The target is a gamma-butyrobetaine hydroxylase-like N-terminal domain-containing protein from Acidithiobacillales, possibly a single domain of it: MSDPRTQPLEIRPLMISRVMEVDWADGHTSRLTFEHLRVECPCAECKGHTPDQAQIVTGKEHVSVVEVVPVGHYAVQLHFSDGHNTGIFTWEYLRRLDAE

The starting binder is an antibody Fv: VH: QVQLVQSGAEVKKPGSSVKVSCKASGGDLLDYAVSWVRQAPGQGLEYLGWIDFYSGKTKYNEKFKGRVTITADKSTSTAYMELSSLRSEDTAVYYCARAAIIISGSLSIDYWGQGTMVTVSS VL: DVVMTQSPLSLPVTLGQPASISCRSSQSLLHSFGLNLLYWFQQRPGQSPRRLIYKASNRDSGVPDRFSGSGSGTDFTLKISRVEAEDVGVYYCMQDLQEPYTFGQGTKLEIK

This is the structural model for those sequences.
Amino acid sequence: MSDPRTQPLEIRPLMISRVMEVDWADGHTSRLTFEHLRVECPCAECKGHTPDQAQIVTGKEHVSVVEVVPVGHYAVQLHFSDGHNTGIFTWEYLRRLDAE
Amino acid sequence: QVQLVQSGAEVKKPGSSVKVSCKASGGDLLDYAVSWVRQAPGQGLEYLGWIDFYSGKTKYNEKFKGRVTITADKSTSTAYMELSSLRSEDTAVYYCARAAIIISGSLSIDYWGQGTMVTVSS
Amino acid sequence: DVVMTQSPLSLPVTLGQPASISCRSSQSLLHSFGLNLLYWFQQRPGQSPRRLIYKASNRDSGVPDRFSGSGSGTDFTLKISRVEAEDVGVYYCMQDLQEPYTFGQGTKLEIK
């Protein structure tokens, strides 16, 4: 946890705009839509147990992030309004999603 | 730039109520919480409570619980603070401030309104 | 309630000289992720407060780099490396770790 590019200072789920904002210690702010987070959920159900089992998730343009649960000091578990809650989003993964 | 615009100054008698409004200019408050803070003349800052626009969830400083009511109107993007049973020691400038609710309920206050002077006088 | 104690309460400073304001909390403000939930606000005469520093050491957008925050746990410091005339006002620390959120008493910075 020493790279300022992946050290979160604030995580703000914005329910009306349907984005999750992350302020990083390097001064950058990521804005990740709830849809993007849901479509790119890294859990085994969405990505499979190996990279070649990854699934394309679609039809989630109306999904919200309804809860953000810290996992250790390295990630959050996101709970989505469609009942999906198995994805663990590391800080590195969240920062990478911002680049996509 | 987002600015918070509050309703005008009020003069009230002891025992009455006051309701102060807070609305964003150049943006909106719908994604955010609004916190209320007051400052008696020549004194420091005192937190009253907050409301989240999306959920309608509120929190109140226990010192004021029972006298303060904080509400929000999503259709007008306006937050309100009502303080009842006014006393002379309630004379203060009342500020609204925008805040984000972040993980574990921490409230990151950033932008403040211009303040509303409430004077409680016989 | 978490008590926030500032010192000094009055701080006369010569233009161009450094200033240092202390804030002490009655409980540790260290939270998950290793962040201290401590904030500094500036209130210029006749104006509303403006956030300067969040999470103990992070300057807000548009805040000059002569302002810096430091500290951890219960002891925090706001420093101004070279005081300018526009820095006159009252500075407040605040915690948002525990309800009710509380402010320090304020430190009035004045130019000698």

The site centres on the target strand from Leu9 to Leu14 and the following loop, Met15 to Ser17, with Val68 and Pro70 alongside. Numbering runs sequentially along each chain, not by an antibody scheme. All structures and binding outcomes here are modelled, not measured. Each design is compared with the parent sequence, the best so far.

What does light-chain Tyr54→Phe do to a framework position that rests against target Leu9?

Prediction: Binding is essentially unchanged in the model, and the parent sequence stays. Phenylalanine still meets Leu9, suggesting that the ring suffices for this contact.

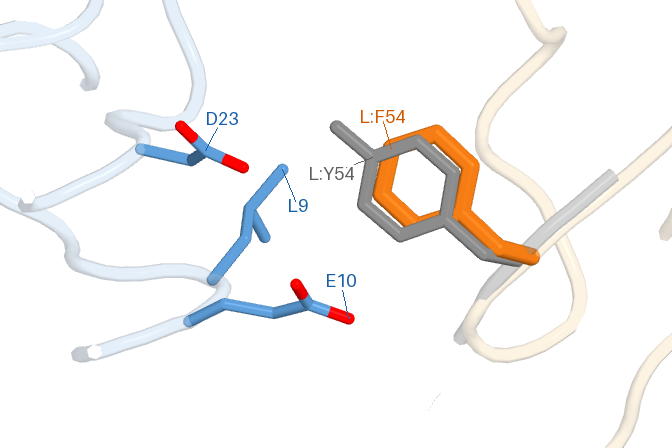
Light-chain Tyr54→Phe, with the old side chain gray, the new one orange, and target Leu9, Glu10 and Asp23 blue. Throughout, dashed lines are the polar contacts of just the one model drawn; the discussion ignores those that don't recur across predictions.

How does heavy-chain Leu30→Ile/Asp31→Tyr/Ile101→Val with light-chain Phe33→Tyr fare? Heavy-chain Asp31 touches target Leu14 and hydrogen-bonds to the Ile16–Ser17 backbone and Ser17 side chain. Heavy-chain Leu30 meets target Ile16, heavy-chain Ile101 grazes the strand, and light-chain Phe33 covers target Pro70.

Prediction: This is a far poorer predicted binder, with no reliable placement, and is dropped. Losing aspartate's hydrogen bonds is a plausible cause, though no edit is isolated.

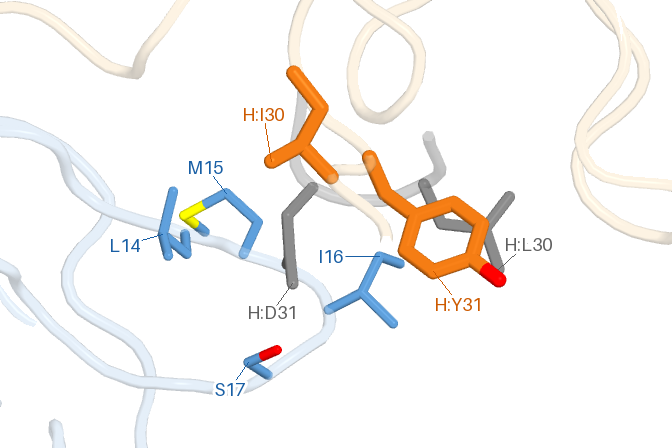
Heavy-chain Leu30→Ile/Asp31→Tyr, overlaid on the parent's pose beside target Leu14 to Ser17.

What if heavy-chain Ile102→Thr puts a hydroxyl where CDR-H3 lies against target Glu10?

Prediction: The modelled interface holds about level, so the edit is not kept. Threonine retains the contact. Hydrogen bonds to the target backbone appear, from heavy-chain Ile103 to Ile11 and light-chain Lys55 to Leu9, without evident benefit.

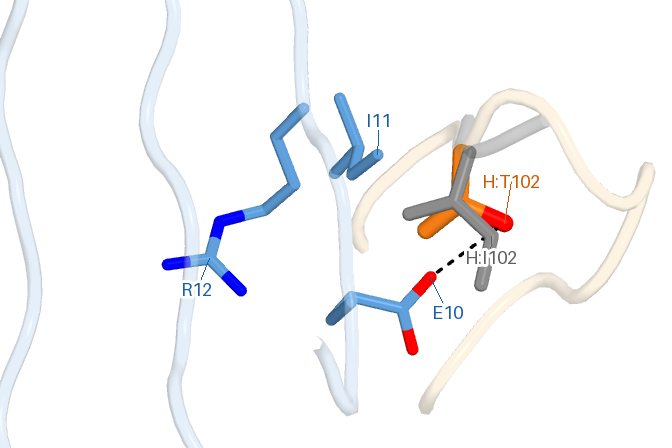
Heavy-chain Ile102→Thr beside target Glu10, Ile11 and Arg12.

What follows from heavy-chain Asp31→Gln/Tyr32→Phe/Ile102→Thr with light-chain Phe33→Leu? The old residues contact the target's Ile16–Ser17 loop, Leu14, Glu10 and Pro70, respectively.

Prediction: The design is less likely to bind, by the model, and is set aside. Its placement is too uncertain to read contacts. The threonine is tolerated alone, so suspicion falls on the other edits or the combination.

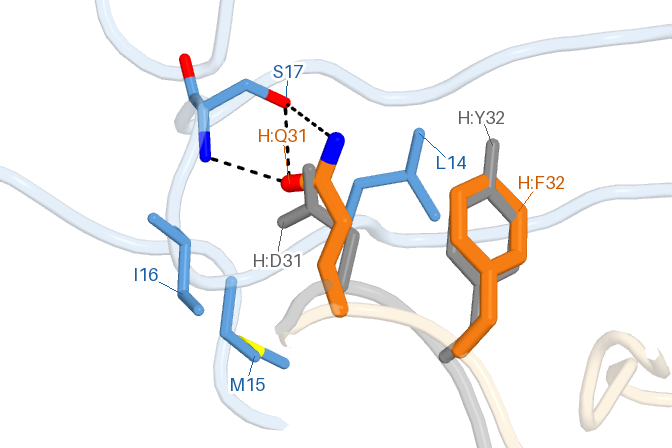
Heavy-chain Asp31→Gln/Tyr32→Phe near target Leu14 to Ser17.

How does the interface respond to heavy-chain Asp31→Glu/Ile102→Pro, where aspartate bonds to the target loop and isoleucine touches target Glu10?

Prediction: The modelled interface deteriorates, and neither edit is kept. Glutamate preserves the loop bonds and adds one to the target Met15 backbone, and the light chain gains contacts, but proline loses Glu10. Proline may distort CDR-H3, or the longer acid may fit less comfortably.

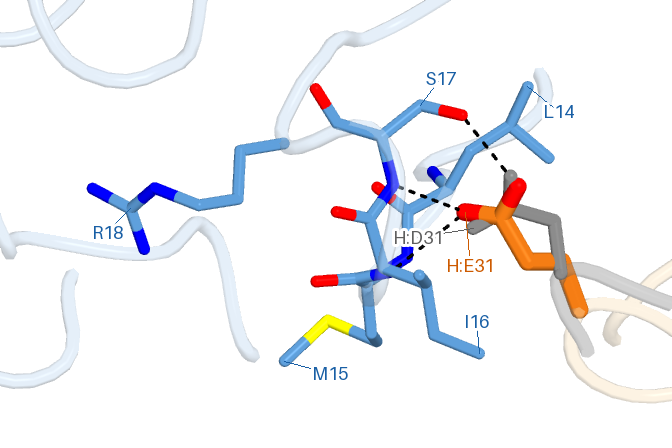
Heavy-chain Asp31→Glu against target Leu14 to Arg18.

Heavy-chain Ser108 hydrogen-bonds to target Glu10. What does Ser108→Arg do?

Prediction: Predicted binding is reduced, so serine stays. Arginine forms a salt bridge with Glu10 but also approaches target Arg12. Repulsion between those positive charges, or simple bulk, may outweigh the new pairing.

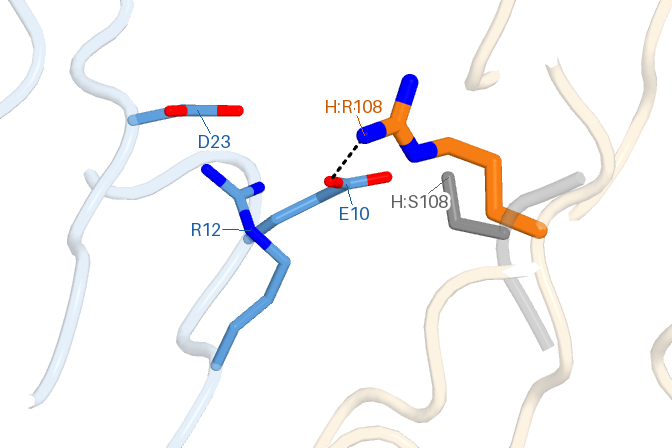
Heavy-chain Ser108→Arg among target Glu10, Arg12 and Asp23.

What happens with heavy-chain Tyr54→Leu, where a CDR-H2 ring lies across target Met15 and Ile16?

Prediction: The result is a poorer predicted binder and is discarded. Leucine reaches both residues, and heavy-chain Asp28 gains a hydrogen bond to target Ser17. A broad ring probably covers this hydrophobic patch better than a branched side chain.

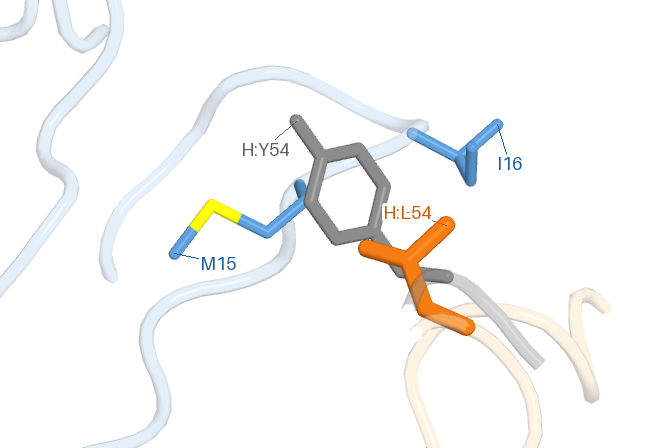
Heavy-chain Tyr54→Leu over target Met15 and Ile16.

What comes of light-chain Phe33→Trp, which enlarges the ring resting on target Pro70?

Prediction: Predicted binding stays about the same, and phenylalanine remains. Tryptophan additionally reaches target Ile11 and Trp91, while light-chain Tyr54 hydrogen-bonds to target Asp23. The site seems to accommodate a larger ring without rewarding it.

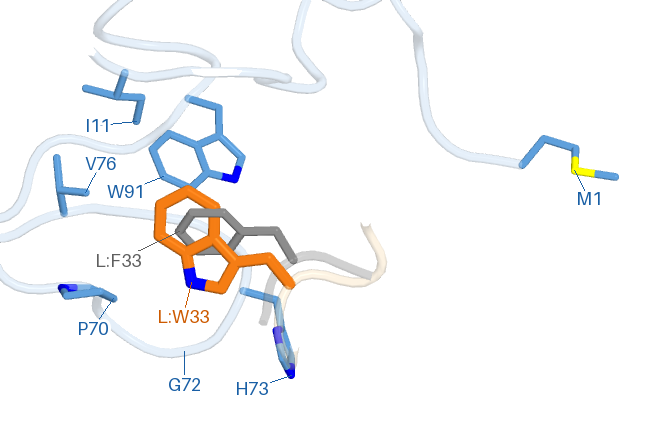
Light-chain Phe33→Trp with target residues including Ile11, Pro70 and Trp91.

What does heavy-chain Tyr32→Phe/Ile101→Val/Ile103→Pro with light-chain Phe33→Arg do? The old residues respectively meet target Leu14, skim the strand, and touch target Val68 and Pro70.

Prediction: The modelled interface deteriorates sharply, no dependable pose emerges, and the edits are dropped. Proline lacks the backbone NH used in strand pairing, and arginine brings charge to a hydrophobic patch. Either could contribute.

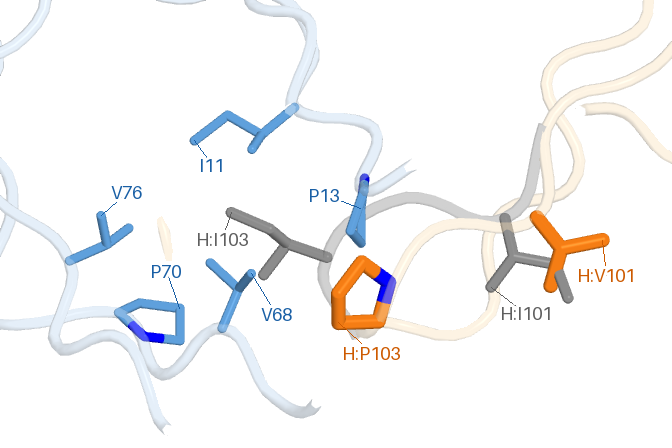
Heavy-chain Ile101→Val/Ile103→Pro near target Ile11, Pro13 and Val68.

And heavy-chain Ser108→Ala, at the hydroxyl that bonds to target Glu10?

Prediction: By the model, binding becomes less likely, and the edit is rejected. Alanine cannot make the hydrogen bond and only brushes Glu10. Together with the arginine result at this position, this suggests a need for a small polar side chain.

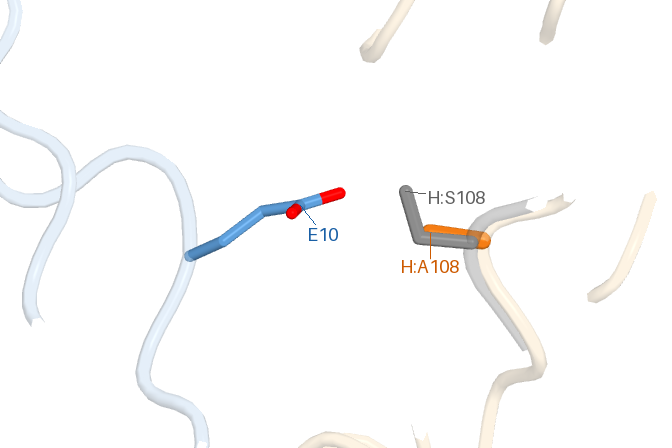
Heavy-chain Ser108→Ala beside target Glu10.

What about heavy-chain Tyr54→Ile with light-chain Phe33→Tyr, the first over target Met15 and Ile16, the second on target Pro70?

Prediction: Predicted binding falls, and the parent sequence stands. Both positions keep their partners. The earlier leucine result points toward loss of the heavy-chain ring, although the light-chain edit cannot be cleared.

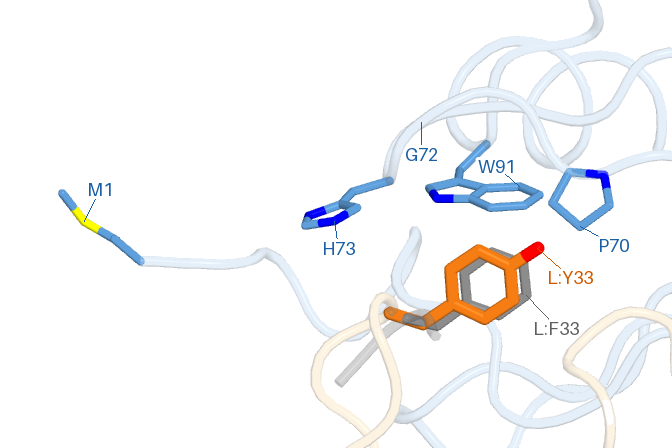
Light-chain Phe33→Tyr near target Pro70, His73 and Trp91.

What is the effect of heavy-chain Ser104→Asp, at a CDR-H3 position without lasting target contact?

Prediction: The modelled interface improves, and this becomes the parent sequence. Aspartate also stays off the target, while heavy-chain Ile103 and light-chain Lys55 gain hydrogen bonds to the target backbone at Ile11 and Leu9. It may steady the loop, but the same bonds bring no gain with heavy-chain Ile102→Thr, so they are an incomplete explanation.

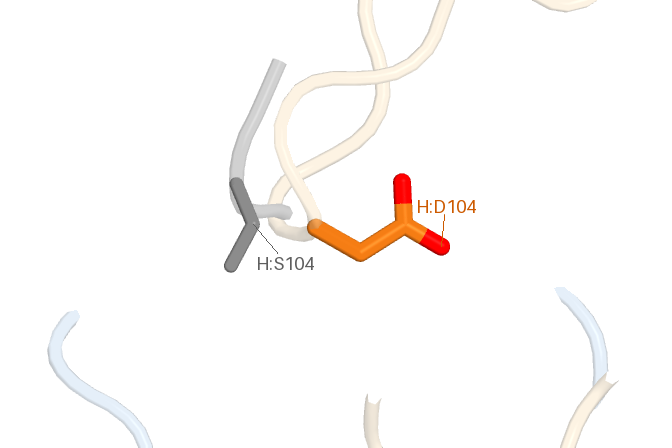
Heavy-chain Ser104→Asp, with no target residue near enough to draw.

How does heavy-chain Ile102→Leu with light-chain His31→Lys fare? The isoleucine now touches target Glu10 and Arg12, while the histidine has no regular target partner.

Prediction: This is a better predicted binder, and both edits carry forward. Leucine keeps the same partners and lysine gains none, so the contacts do not explain the gain.

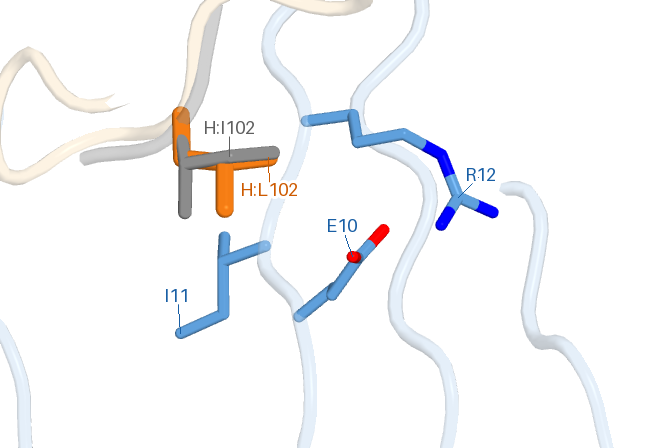
Heavy-chain Ile102→Leu beside target Glu10, Ile11 and Arg12.

What follows from heavy-chain Ile101→Val/Ser106→Arg with light-chain Ser57→Ala/Asp96→Ser? Only the isoleucine reaches the target, grazing Arg12 and Pro13.

Prediction: Predicted binding is improved, giving a new parent sequence. Valine skims Pro13, the other new residues make no persistent contact, and heavy-chain Leu102 loses target Arg12. Loop shape or overall charge may matter, but no single edit can be credited.

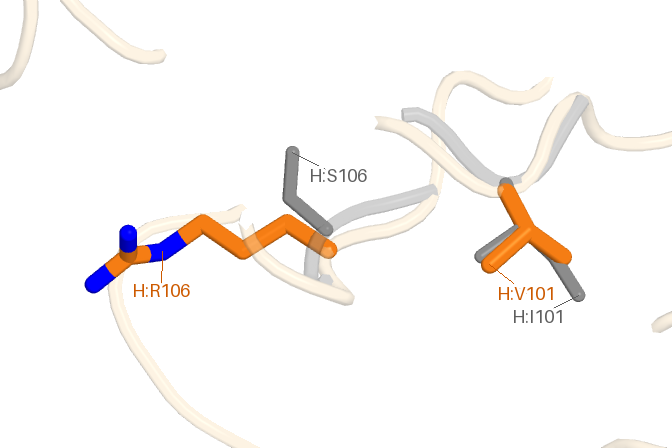
Heavy-chain Ile101→Val/Ser106→Arg, with no target residue within drawing range.

What does heavy-chain Tyr32→Phe/Ala100→Val do where tyrosine meets target Leu14 and alanine meets target Arg12?

Prediction: The design is less likely to bind, by the model, and is not kept. Valine still touches Arg12, but phenylalanine loses Leu14. The missing hydroxyl or valine's extra bulk could be responsible.

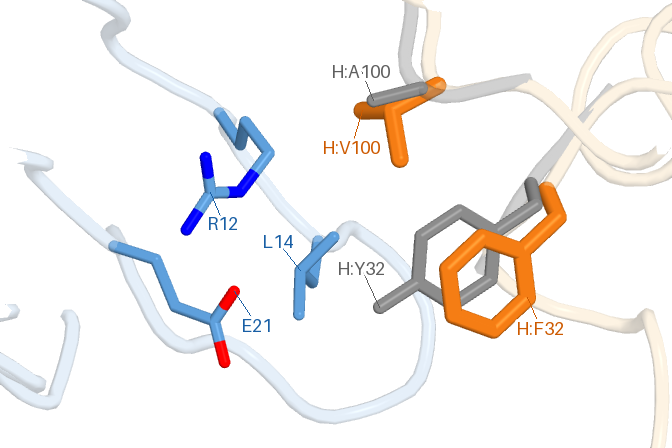
Heavy-chain Tyr32→Phe/Ala100→Val near target Arg12, Leu14 and Glu21.

What about heavy-chain Leu30→Ser/Asp31→Phe/Ala100→Thr with light-chain Tyr54→Phe? The heavy-chain residues engage target Ile16, the surrounding loop and Arg12. The tyrosine now touches target Leu9 and Glu10 and hydrogen-bonds to Asp23.

Prediction: Predicted binding is greatly reduced, with no trustworthy pose, and the design is abandoned. An aromatic ring again replaces the loop-binding aspartate, a likely but unisolated cause.

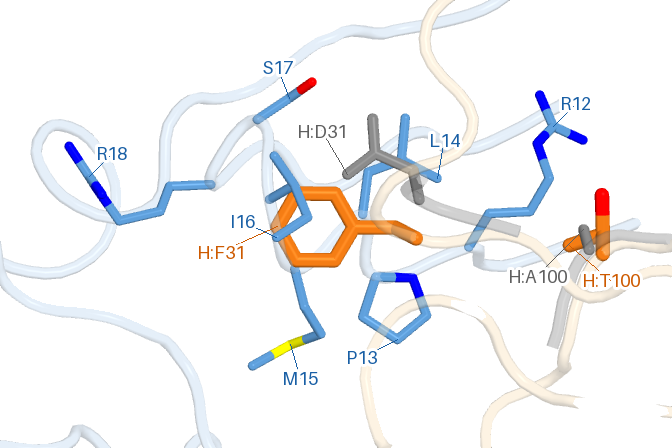
Heavy-chain Asp31→Phe/Ala100→Thr, overlaid on the parent's pose along target Arg12 to Arg18.

How does heavy-chain Asp31→Ile/Val101→Ala/Leu102→Ile with light-chain Tyr39→Asn fare? Aspartate bonds to the target loop, valine brushes target Pro13, and leucine rests on target Glu10, which tyrosine just reaches.

Prediction: The modelled interface deteriorates greatly, and the parent sequence stays. The binder shifts: heavy-chain Ile31 and Ala101 form backbone hydrogen bonds with target Pro13 and Ile11. Heavy-chain Tyr32 loses target Leu14, heavy-chain Tyr54 loses Ile16, and heavy-chain Ile103 loses its Ile11 bond. Removing aspartate may release an anchor that sets the alignment, though other edits accompany it.

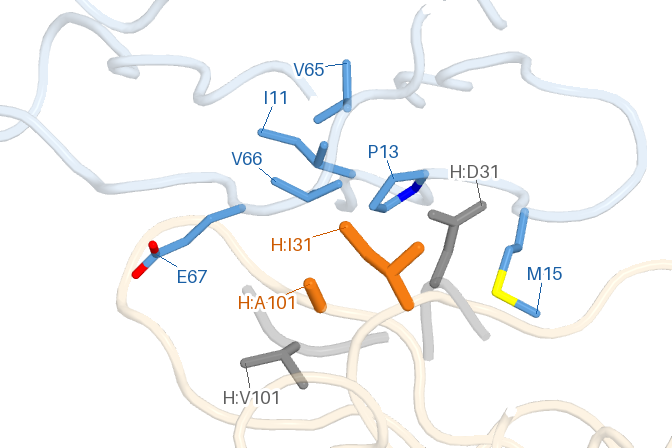
Heavy-chain Asp31→Ile/Val101→Ala near target Ile11, Pro13, Met15, Val65 and Val66, with the parent overlaid on the new pose.

The best design, a far better predicted binder than the start, carries heavy-chain Ile101→Val/Ile102→Leu/Ser104→Asp/Ser106→Arg and light-chain His31→Lys/Ser57→Ala/Asp96→Ser: VH: QVQLVQSGAEVKKPGSSVKVSCKASGGDLLDYAVSWVRQAPGQGLEYLGWIDFYSGKTKYNEKFKGRVTITADKSTSTAYMELSSLRSEDTAVYYCARAAVLIDGRLSIDYWGQGTMVTVSS VL: DVVMTQSPLSLPVTLGQPASISCRSSQSLLKSFGLNLLYWFQQRPGQSPRRLIYKAANRDSGVPDRFSGSGSGTDFTLKISRVEAEDVGVYYCMQSLQEPYTFGQGTKLEIK

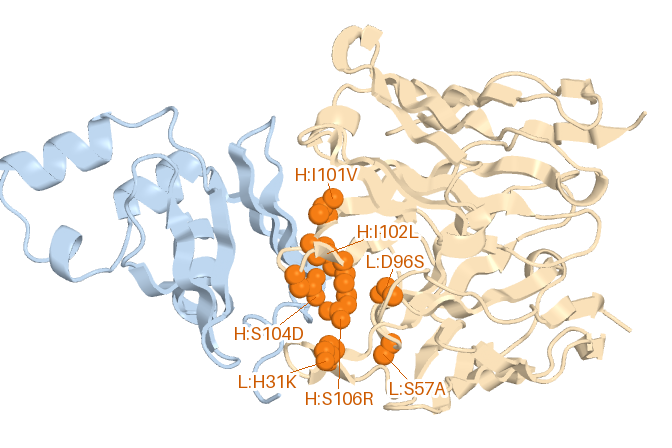
The final complex, with the target pale blue, the binder pale orange and side chains changed from the start as orange spheres.

On the heavy chain, the predictions favor Asp31 hydrogen-bonding to the target's Met15–Ser17 loop, Tyr54 covering target Met15 and Ile16, and small, polar Ser108 at target Glu10. They also favor keeping heavy-chain Tyr32 and Ala100 against target Leu14 and Arg12, and heavy-chain Ile103 paired with the target backbone at Ile11. On the light chain, aromatic rings at 33 and 54 suit target Pro70 and Leu9, and Lys55 complements target Glu10.

The predicted gains come from edits at positions with little or no target contact, alongside a conservative change at heavy-chain 102. The model disfavors branched aliphatic residues at heavy-chain 54 and arginine or alanine at heavy-chain 108. Every design replacing heavy-chain Asp31 or adding proline to CDR-H3 is also a poorer predicted binder, although those edits are never tested alone.